Interviewer: The target is a KTSC domain-containing protein from Ferrovibrio, possibly just one domain of it: MALTKLVMNPVKSSNLSAVGYDPESKTMRVEFNGGARHDYSGITPEQFTDFMSAESKGKHFHKNFRSRSSKPVRDTD

The starting binder is a nanobody, numbered sequentially along its chain: DVQLQESGGGLVQAGGSLRLSCAASGSLSNMFFAGWWRQAPGKEREFVARIFSPDYTELADSVKGRFTISIDSAENTLALQMNRLKPEDTAVYYCFAVANGVYWGQGTQVTVSS

Predicted structure:
């Protein structure tokens, strides 16, 4: 089952390196500087659009998503 | 920088069809999704359709069965096929794309006469 393949786009941020989104599962994947990845569930396309439109994605992430439950992404290479 | 430009709007009689296109003026890679919103005079902007992949689209209930959204890979453009148009479909139609940021077009007028 290879359902962990999210397309990751690089972003410019002091804290975040890349983001991905899966609309079917409503999962946002965030990669932090240093390489760690976390999945955030229950993210609507509207919420993801607001995040991607933000002037500071780091501030937006901190305000809106950082306190949510997340799931560390395991590297299964 | 990327700018989006709509085309294909115009005046059409009720029951008619129009095809809107949206082209990017620059390189728009790794797009998560794109779509269309519309705004009628005196009303708030309304979601119309979005496309996440060739086989996964979402349409507003008001346009299901009449509108189809697609990406033309040969021309690298977003398209909205609008069939069985109604006067209620009269609005400015805006394309948008979500990639490394959010990009909007300037809008194209669609007018459906009864």
């Amino acid at each position: 089952m290879a359902l962990t393949k999210l397309v990751m786009n690089p972003v410019k941020s002091s804290n975040l390196s890349a983001v991905g989104y899966d609309p079917e599962s409503k999962t946002m994947r965030v990669e932090f500087n240093g390489g760690a990845r976390h999945d955030y569930s229950g993210i609507t396309p509207e919420q993801f659009t607001d995040f991607m439109s933000a002037e500071s994605k780091g501030k937006h992430f901190h305000k809106n998503f950082r306190s949510r439950s997340s799931k560390p992404v395991r590297d299964t290479d | 920088d990327v700018q989006l430009q709509e085309s294909g709007g115009g005046l059409v009689q009720a029951g008619g069809s129009l095809r809107l296109s949206c082209a990017a003026s620059g390189s728009l890679s790794n797009m998560f999704f794109a779509g269309w919103w519309r705004q009628a005079p005196g009303k708030e902007r309304e979601f119309v359709a979005r496309i996440f992949s060739p086989d996964y689209t979402e349409l507003a209930d008001s346009v299901k069965g009449r509108f189809t959204i697609s990406i033309d890979s040969a021309e690298n453009t977003l398209a909205l096929q609008m069939n069985r148009l109604k006067p209620e479909d009269t609005a400015v139609y805006y394309c948008f794309a979500v990639a490394n940021g959010v990009y909007w077009g300037q809008g194209t007028q669609v007018t459906v006469s009864s």

How does it sit?

Designer: In CDR1, N30 and F32 meet target N9, while F32 and F33 lie against target Y21 and F48. CDR2 covers target P23, E24, P45 and E46, and CDR3 rests on the helical stretch from F48 to S53. These structures and all the binding effects are computed, not measured.

Interviewer: Binder R50 touches target P45 and pairs with E46, F52 touches P23 and P45, and CDR3's N100 grazes the target. What do R50L, F52Y and N100G do to binding?

Designer: They weaken it, by prediction. L50 cannot form the salt bridge and Y52 loses target P45. Either loss could matter, despite new contacts elsewhere.

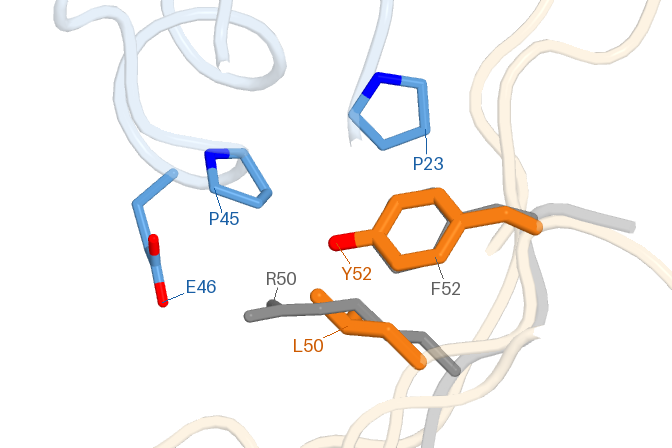
F52Y and R50L near target P23, P45 and E46, with old side chains gray, new ones orange and target residues blue. Here and below, any dashes link polar atoms that lie close in one sampled model; the description keeps to bonds found in a majority of the models.

Interviewer: F32 lies against target N9, G20, Y21 and F48, and V98 against F48, T49 and M52. Weaker or stronger with F32Y and V98Y?

Designer: Much weaker, in the model. No reliable pose emerges. A ring may be too bulky for valine's place against the helix, but the swaps aren't separated.

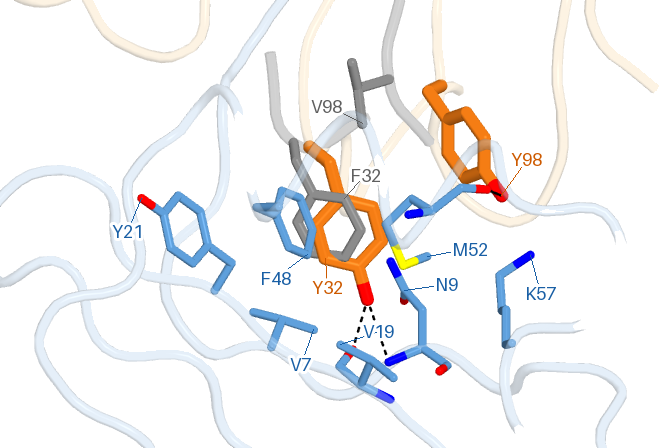
F32Y and V98Y with target N9, Y21, F48 and M52.

Interviewer: F33 touches target Y21, P45 and F48, and Y56 touches P23 and E24. Suppose F32W, F33S and Y56D join forces at these contacts and F32's. A poorer binder?

Designer: Yes, far poorer, as predicted, with no dependable placement. Serine gives up a hydrophobic ring, tryptophan adds bulk, and aspartate could repel target E24.

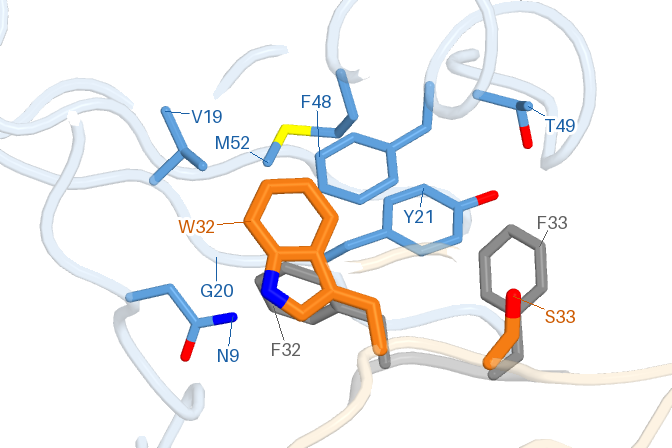
F32W and F33S, overlaid on the earlier pose, with target Y21 and F48.

Interviewer: V102 rests on target T49, M52 and S53. Does V102K, with F52I at the proline contact, make the association less stable?

Designer: Yes, computed stability drops sharply, and the pose is uncertain. A charge may be unwelcome against target M52.

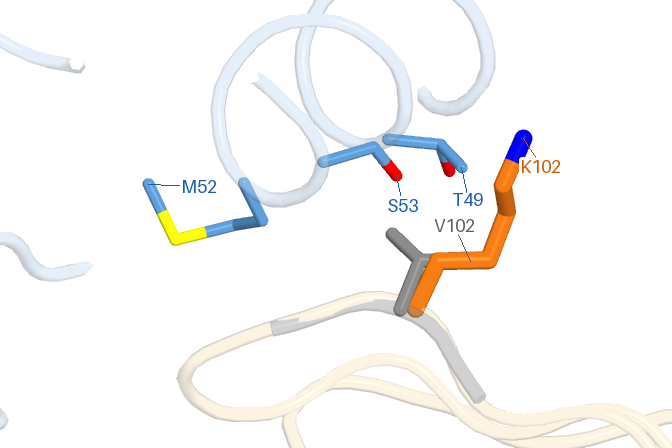
V102K beside target T49, M52 and S53.

Interviewer: In CDR1, M31 has no steady contact, while F32 lies by target G20 and Y21. What follows from M31I and F32Y?

Designer: Predicted binding strengthens, and this becomes the working design. I31 touches target M1 and L3 and bonds backbone to backbone with T4. Y32 hydrogen-bonds to target N9 and the backbone of V7 and V19, so its hydroxyl plausibly anchors the ring. This also casts suspicion on V98Y earlier.

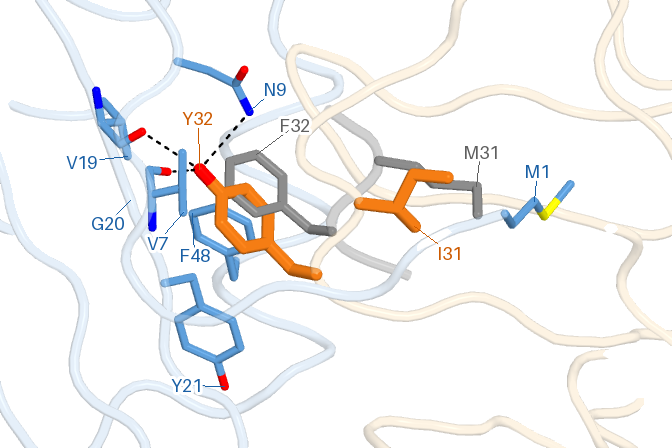
F32Y and M31I with target M1, V7, N9 and V19.

Interviewer: Y32 has those bonds, R50 its salt bridge and V102 its helix contact. Weaker or stronger with Y32W, R50K and V102S?

Designer: Far weaker, the predictions say, with no convincing pose. Both tryptophan variants fare badly, perhaps from crowding, though each carries other swaps.

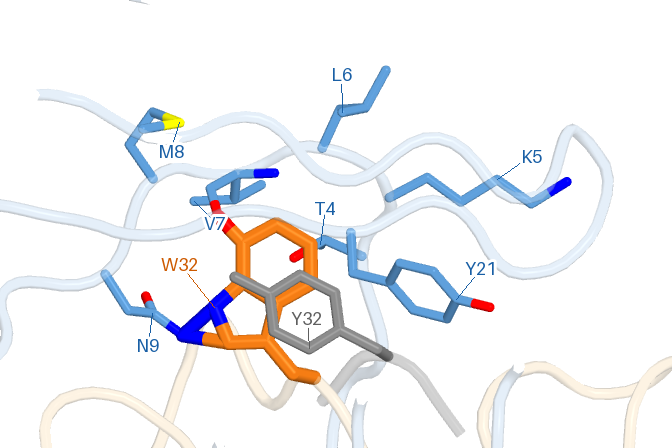
Y32W near target T4, V7, N9 and Y21.

Interviewer: Y56 now touches only target E24. Suppose we make Y56R and replace the hydrogen-bonding tyrosine through Y32T. Poorer?

Designer: Yes, it's expected to be. R56 gains a salt bridge to target E24, but T32 retains only Y21 and F48. The lost ring and bonds probably outweigh the new charge pair.

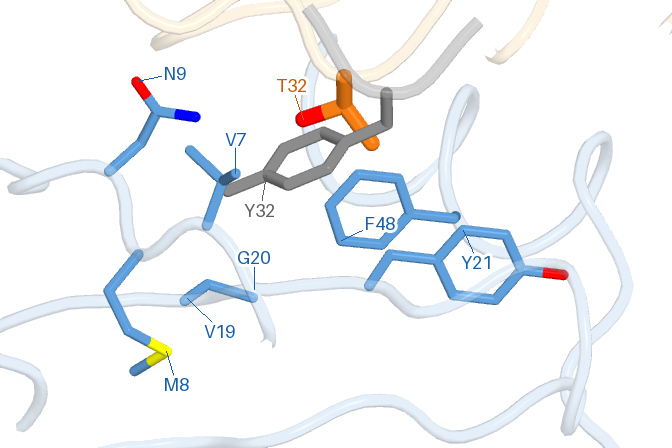
Y32T with target V7, V19, Y21 and F48.

Interviewer: F52 still touches target P23 and P45, and Y56 touches E24. Do F52I and Y56H destabilize the association?

Designer: No, it's modelled as more stable, and the working design takes both. I52 meets target P23 and E24, and H56 hydrogen-bonds to E24. Smaller residues with a polar partner for the glutamate may fit better. V102K now looks the likelier problem in the earlier F52I variant.

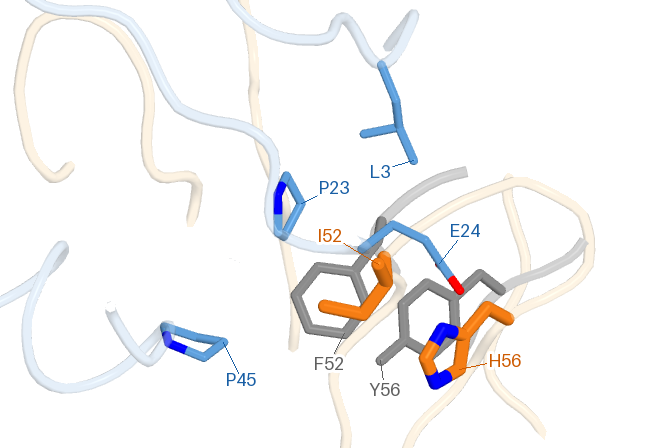
F52I and Y56H with target P23, E24 and P45.

Interviewer: With I52 on target P23 and E24, and V102 on T49, M52 and S53, what do I52T and V102L do?

Designer: Predicted binding is about unchanged, so neither is kept. T52 retains target P23, L102 retains T49, and H56 loses E24. Gains such as binder N30's backbone bond to target N9 may compensate.

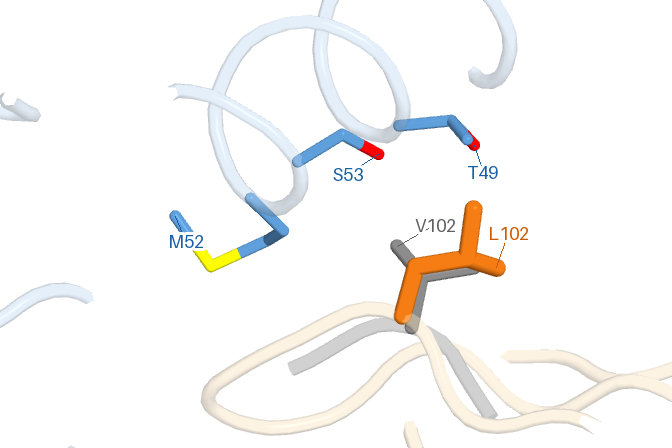
V102L beside target T49, M52 and S53.

Interviewer: N30 touches target V7 and bonds to N9, F33 covers Y21, P23 and P45, and V102 meets the helix. Weaker or stronger with N30L, F33P and V102A?

Designer: Much weaker by computation, without a trustworthy pose. Leucine's side chain cannot hydrogen-bond, proline may distort CDR1, and alanine offers less packing.

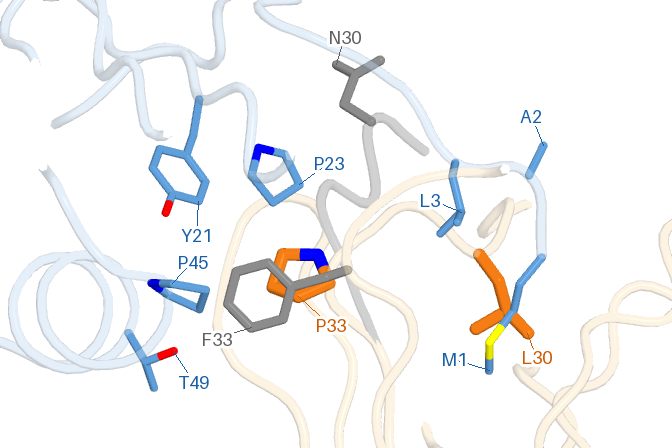
F33P and N30L, overlaid on the earlier pose, with target L3, Y21 and P45.

Interviewer: N30 holds target V7 and N9, while in CDR3, A99 skims N9 and M52, and G101 skims M52. Would N30H, A99S and G101N make a poorer binder?

Designer: No, a better one is predicted, and all three enter the working design. H30 touches target T4, V7 and N9, and S99 hydrogen-bonds to N9. N101 makes little contact, but neighboring N100 gains a backbone bond to target K57. The added polar contacts may help, though credit can't be divided.

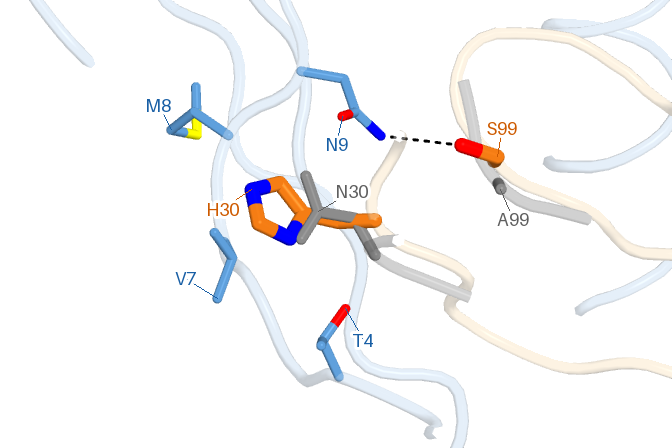
N30H and A99S with target T4, V7 and N9.

Interviewer: F33 covers target Y21, P23 and P45, and V98 touches F48 and M52. Is the association less stable with F33E and V98P?

Designer: Yes, far less in the model, which cannot place this variant reliably. A charge on that hydrophobic patch is probably costly, and proline could distort CDR3.

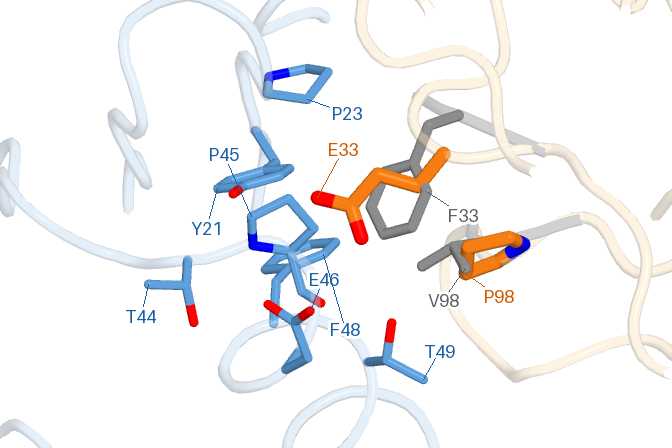
F33E and V98P, overlaid on the earlier pose, with target Y21, P45 and F48.

Interviewer: Y32 bonds to target V7, V19 and N9, R50 pairs with E46, and I52 touches P23 and E24. What comes of Y32H, R50K and I52Y?

Designer: Predicted binding falls steeply. H32 keeps target N9 but switches its backbone partners to T4 and Y21. K50 loses the salt bridge, and Y52 trades target E24 for P45. Histidine and lysine may lack the necessary reach.

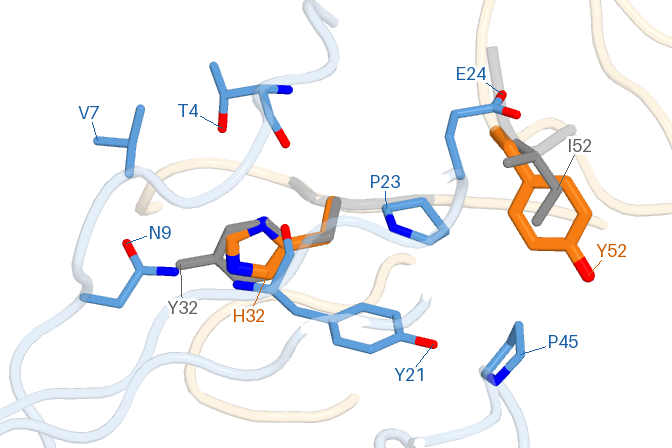
Y32H and I52Y with target T4, N9, Y21 and P23.

Interviewer: CDR2's S53 brushes target L3 and E24, while N100 touches N9 and has its backbone bond to K57. Weaker or stronger with S53N and N100V?

Designer: The prediction is much weaker. N53 bonds to target E24, but V100 loses K57, and binder H30 and I31 each lose a backbone bond. CDR1 may be shifted indirectly.

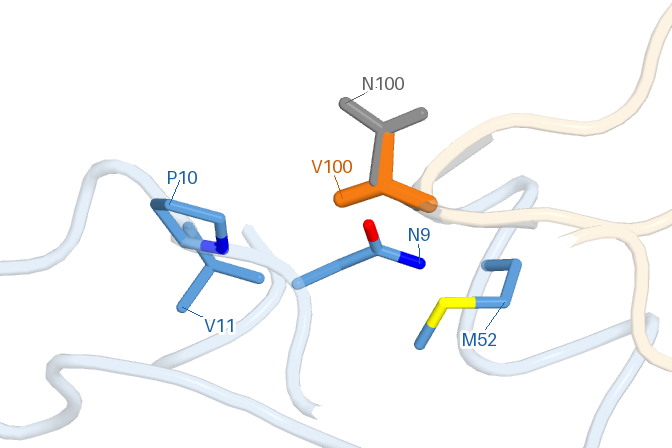
N100V near target N9, P10 and M52.

Interviewer: I31 bonds through its backbone to target T4, and Y32 to V7, V19 and N9 as before. Suppose we make I31E and Y32T. Poorer?

Designer: Yes, far poorer by prediction, with no credible pose. The earlier threonine variant kept a pose, so the charge at binder position 31 may add to the damage.

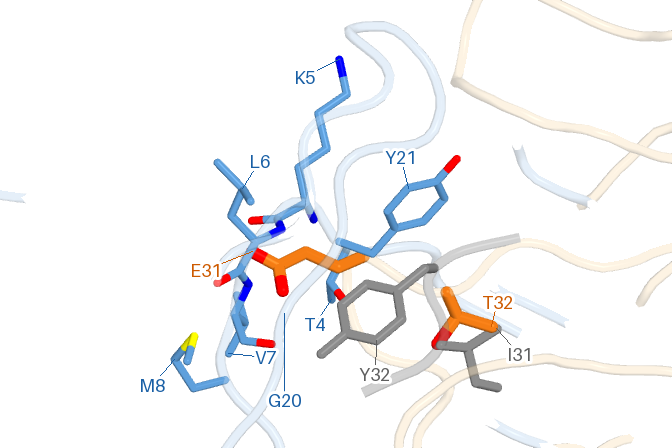
Y32T and I31E, overlaid on the earlier pose, with target T4, V7 and Y21.

Interviewer: Y32 both packs and hydrogen-bonds, and F33 spans target Y21, P23 and P45. Do Y32F and F33V make the association less stable?

Designer: Yes, computed stability declines. F32 packs broadly but loses the hydrogen bonds, V33 misses target P45, and binder S99 loses target N9. That suggests the hydroxyl matters, although valine could share the blame.

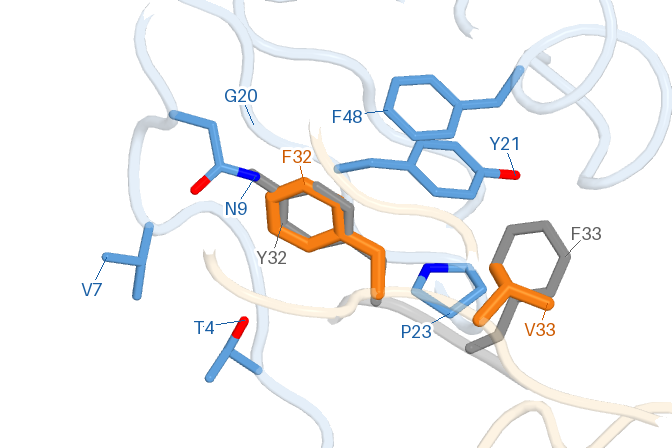
Y32F and F33V with target V7, N9, Y21 and P23.

Interviewer: CDR1's S29 grazes target N9, and F33 sits on Y21, P23 and P45. What effect do S29N and F33Y have?

Designer: Predicted binding weakens, so neither stays. N29 still makes little contact, while Y33 adds target F48 and hydrogen bonds to P45 and T49. The contacts don't explain the decline.

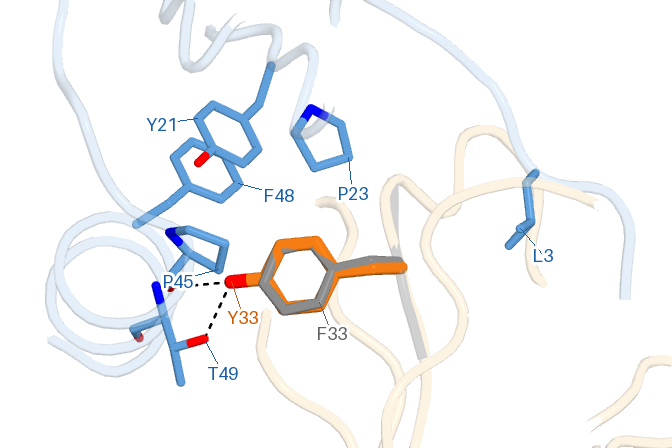
F33Y with target Y21, P45, F48 and T49.

Interviewer: Which design comes out best?

Designer: The one carrying N30H, M31I, F32Y, F52I, Y56H, A99S and G101N, predicted to bind far better than the start, with a confident interface: DVQLQESGGGLVQAGGSLRLSCAASGSLSHIYFAGWWRQAPGKEREFVARIISPDHTELADSVKGRFTISIDSAENTLALQMNRLKPEDTAVYYCFAVSNNVYWGQGTQVTVSS

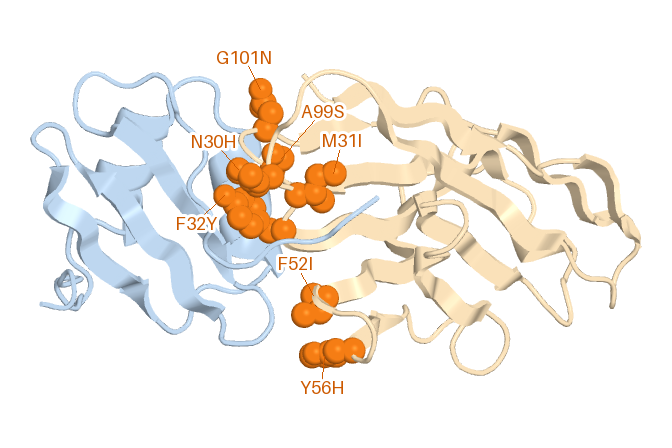
The final complex, target pale blue and binder pale orange, with changed side chains as orange spheres.

Interviewer: What does this target want from a binder?

Designer: The predictions favor tyrosine at binder position 32, packing against target Y21 and F48 while bonding to V7, V19 and N9, with phenylalanine at 33 covering Y21 and the prolines. Around them, H30 and S99 engage target N9, I31's backbone holds T4, and N100's holds K57. Framework residues I71, N76 and L78 meet the target's N-terminus.

In CDR2, they favor arginine at 50 for target E46, a compact hydrophobe at 52, and histidine at 56 for E24. Valines at binder 98 and 102 suit the helix around target M52.

With the caution that these swaps all came in combinations, they disfavor replacing binder Y32 or F33, charges at 31, 33 or 102, proline at 33 or 98, and a bulky ring at 98. Extra hydrogen bonds alone don't ensure better predicted binding.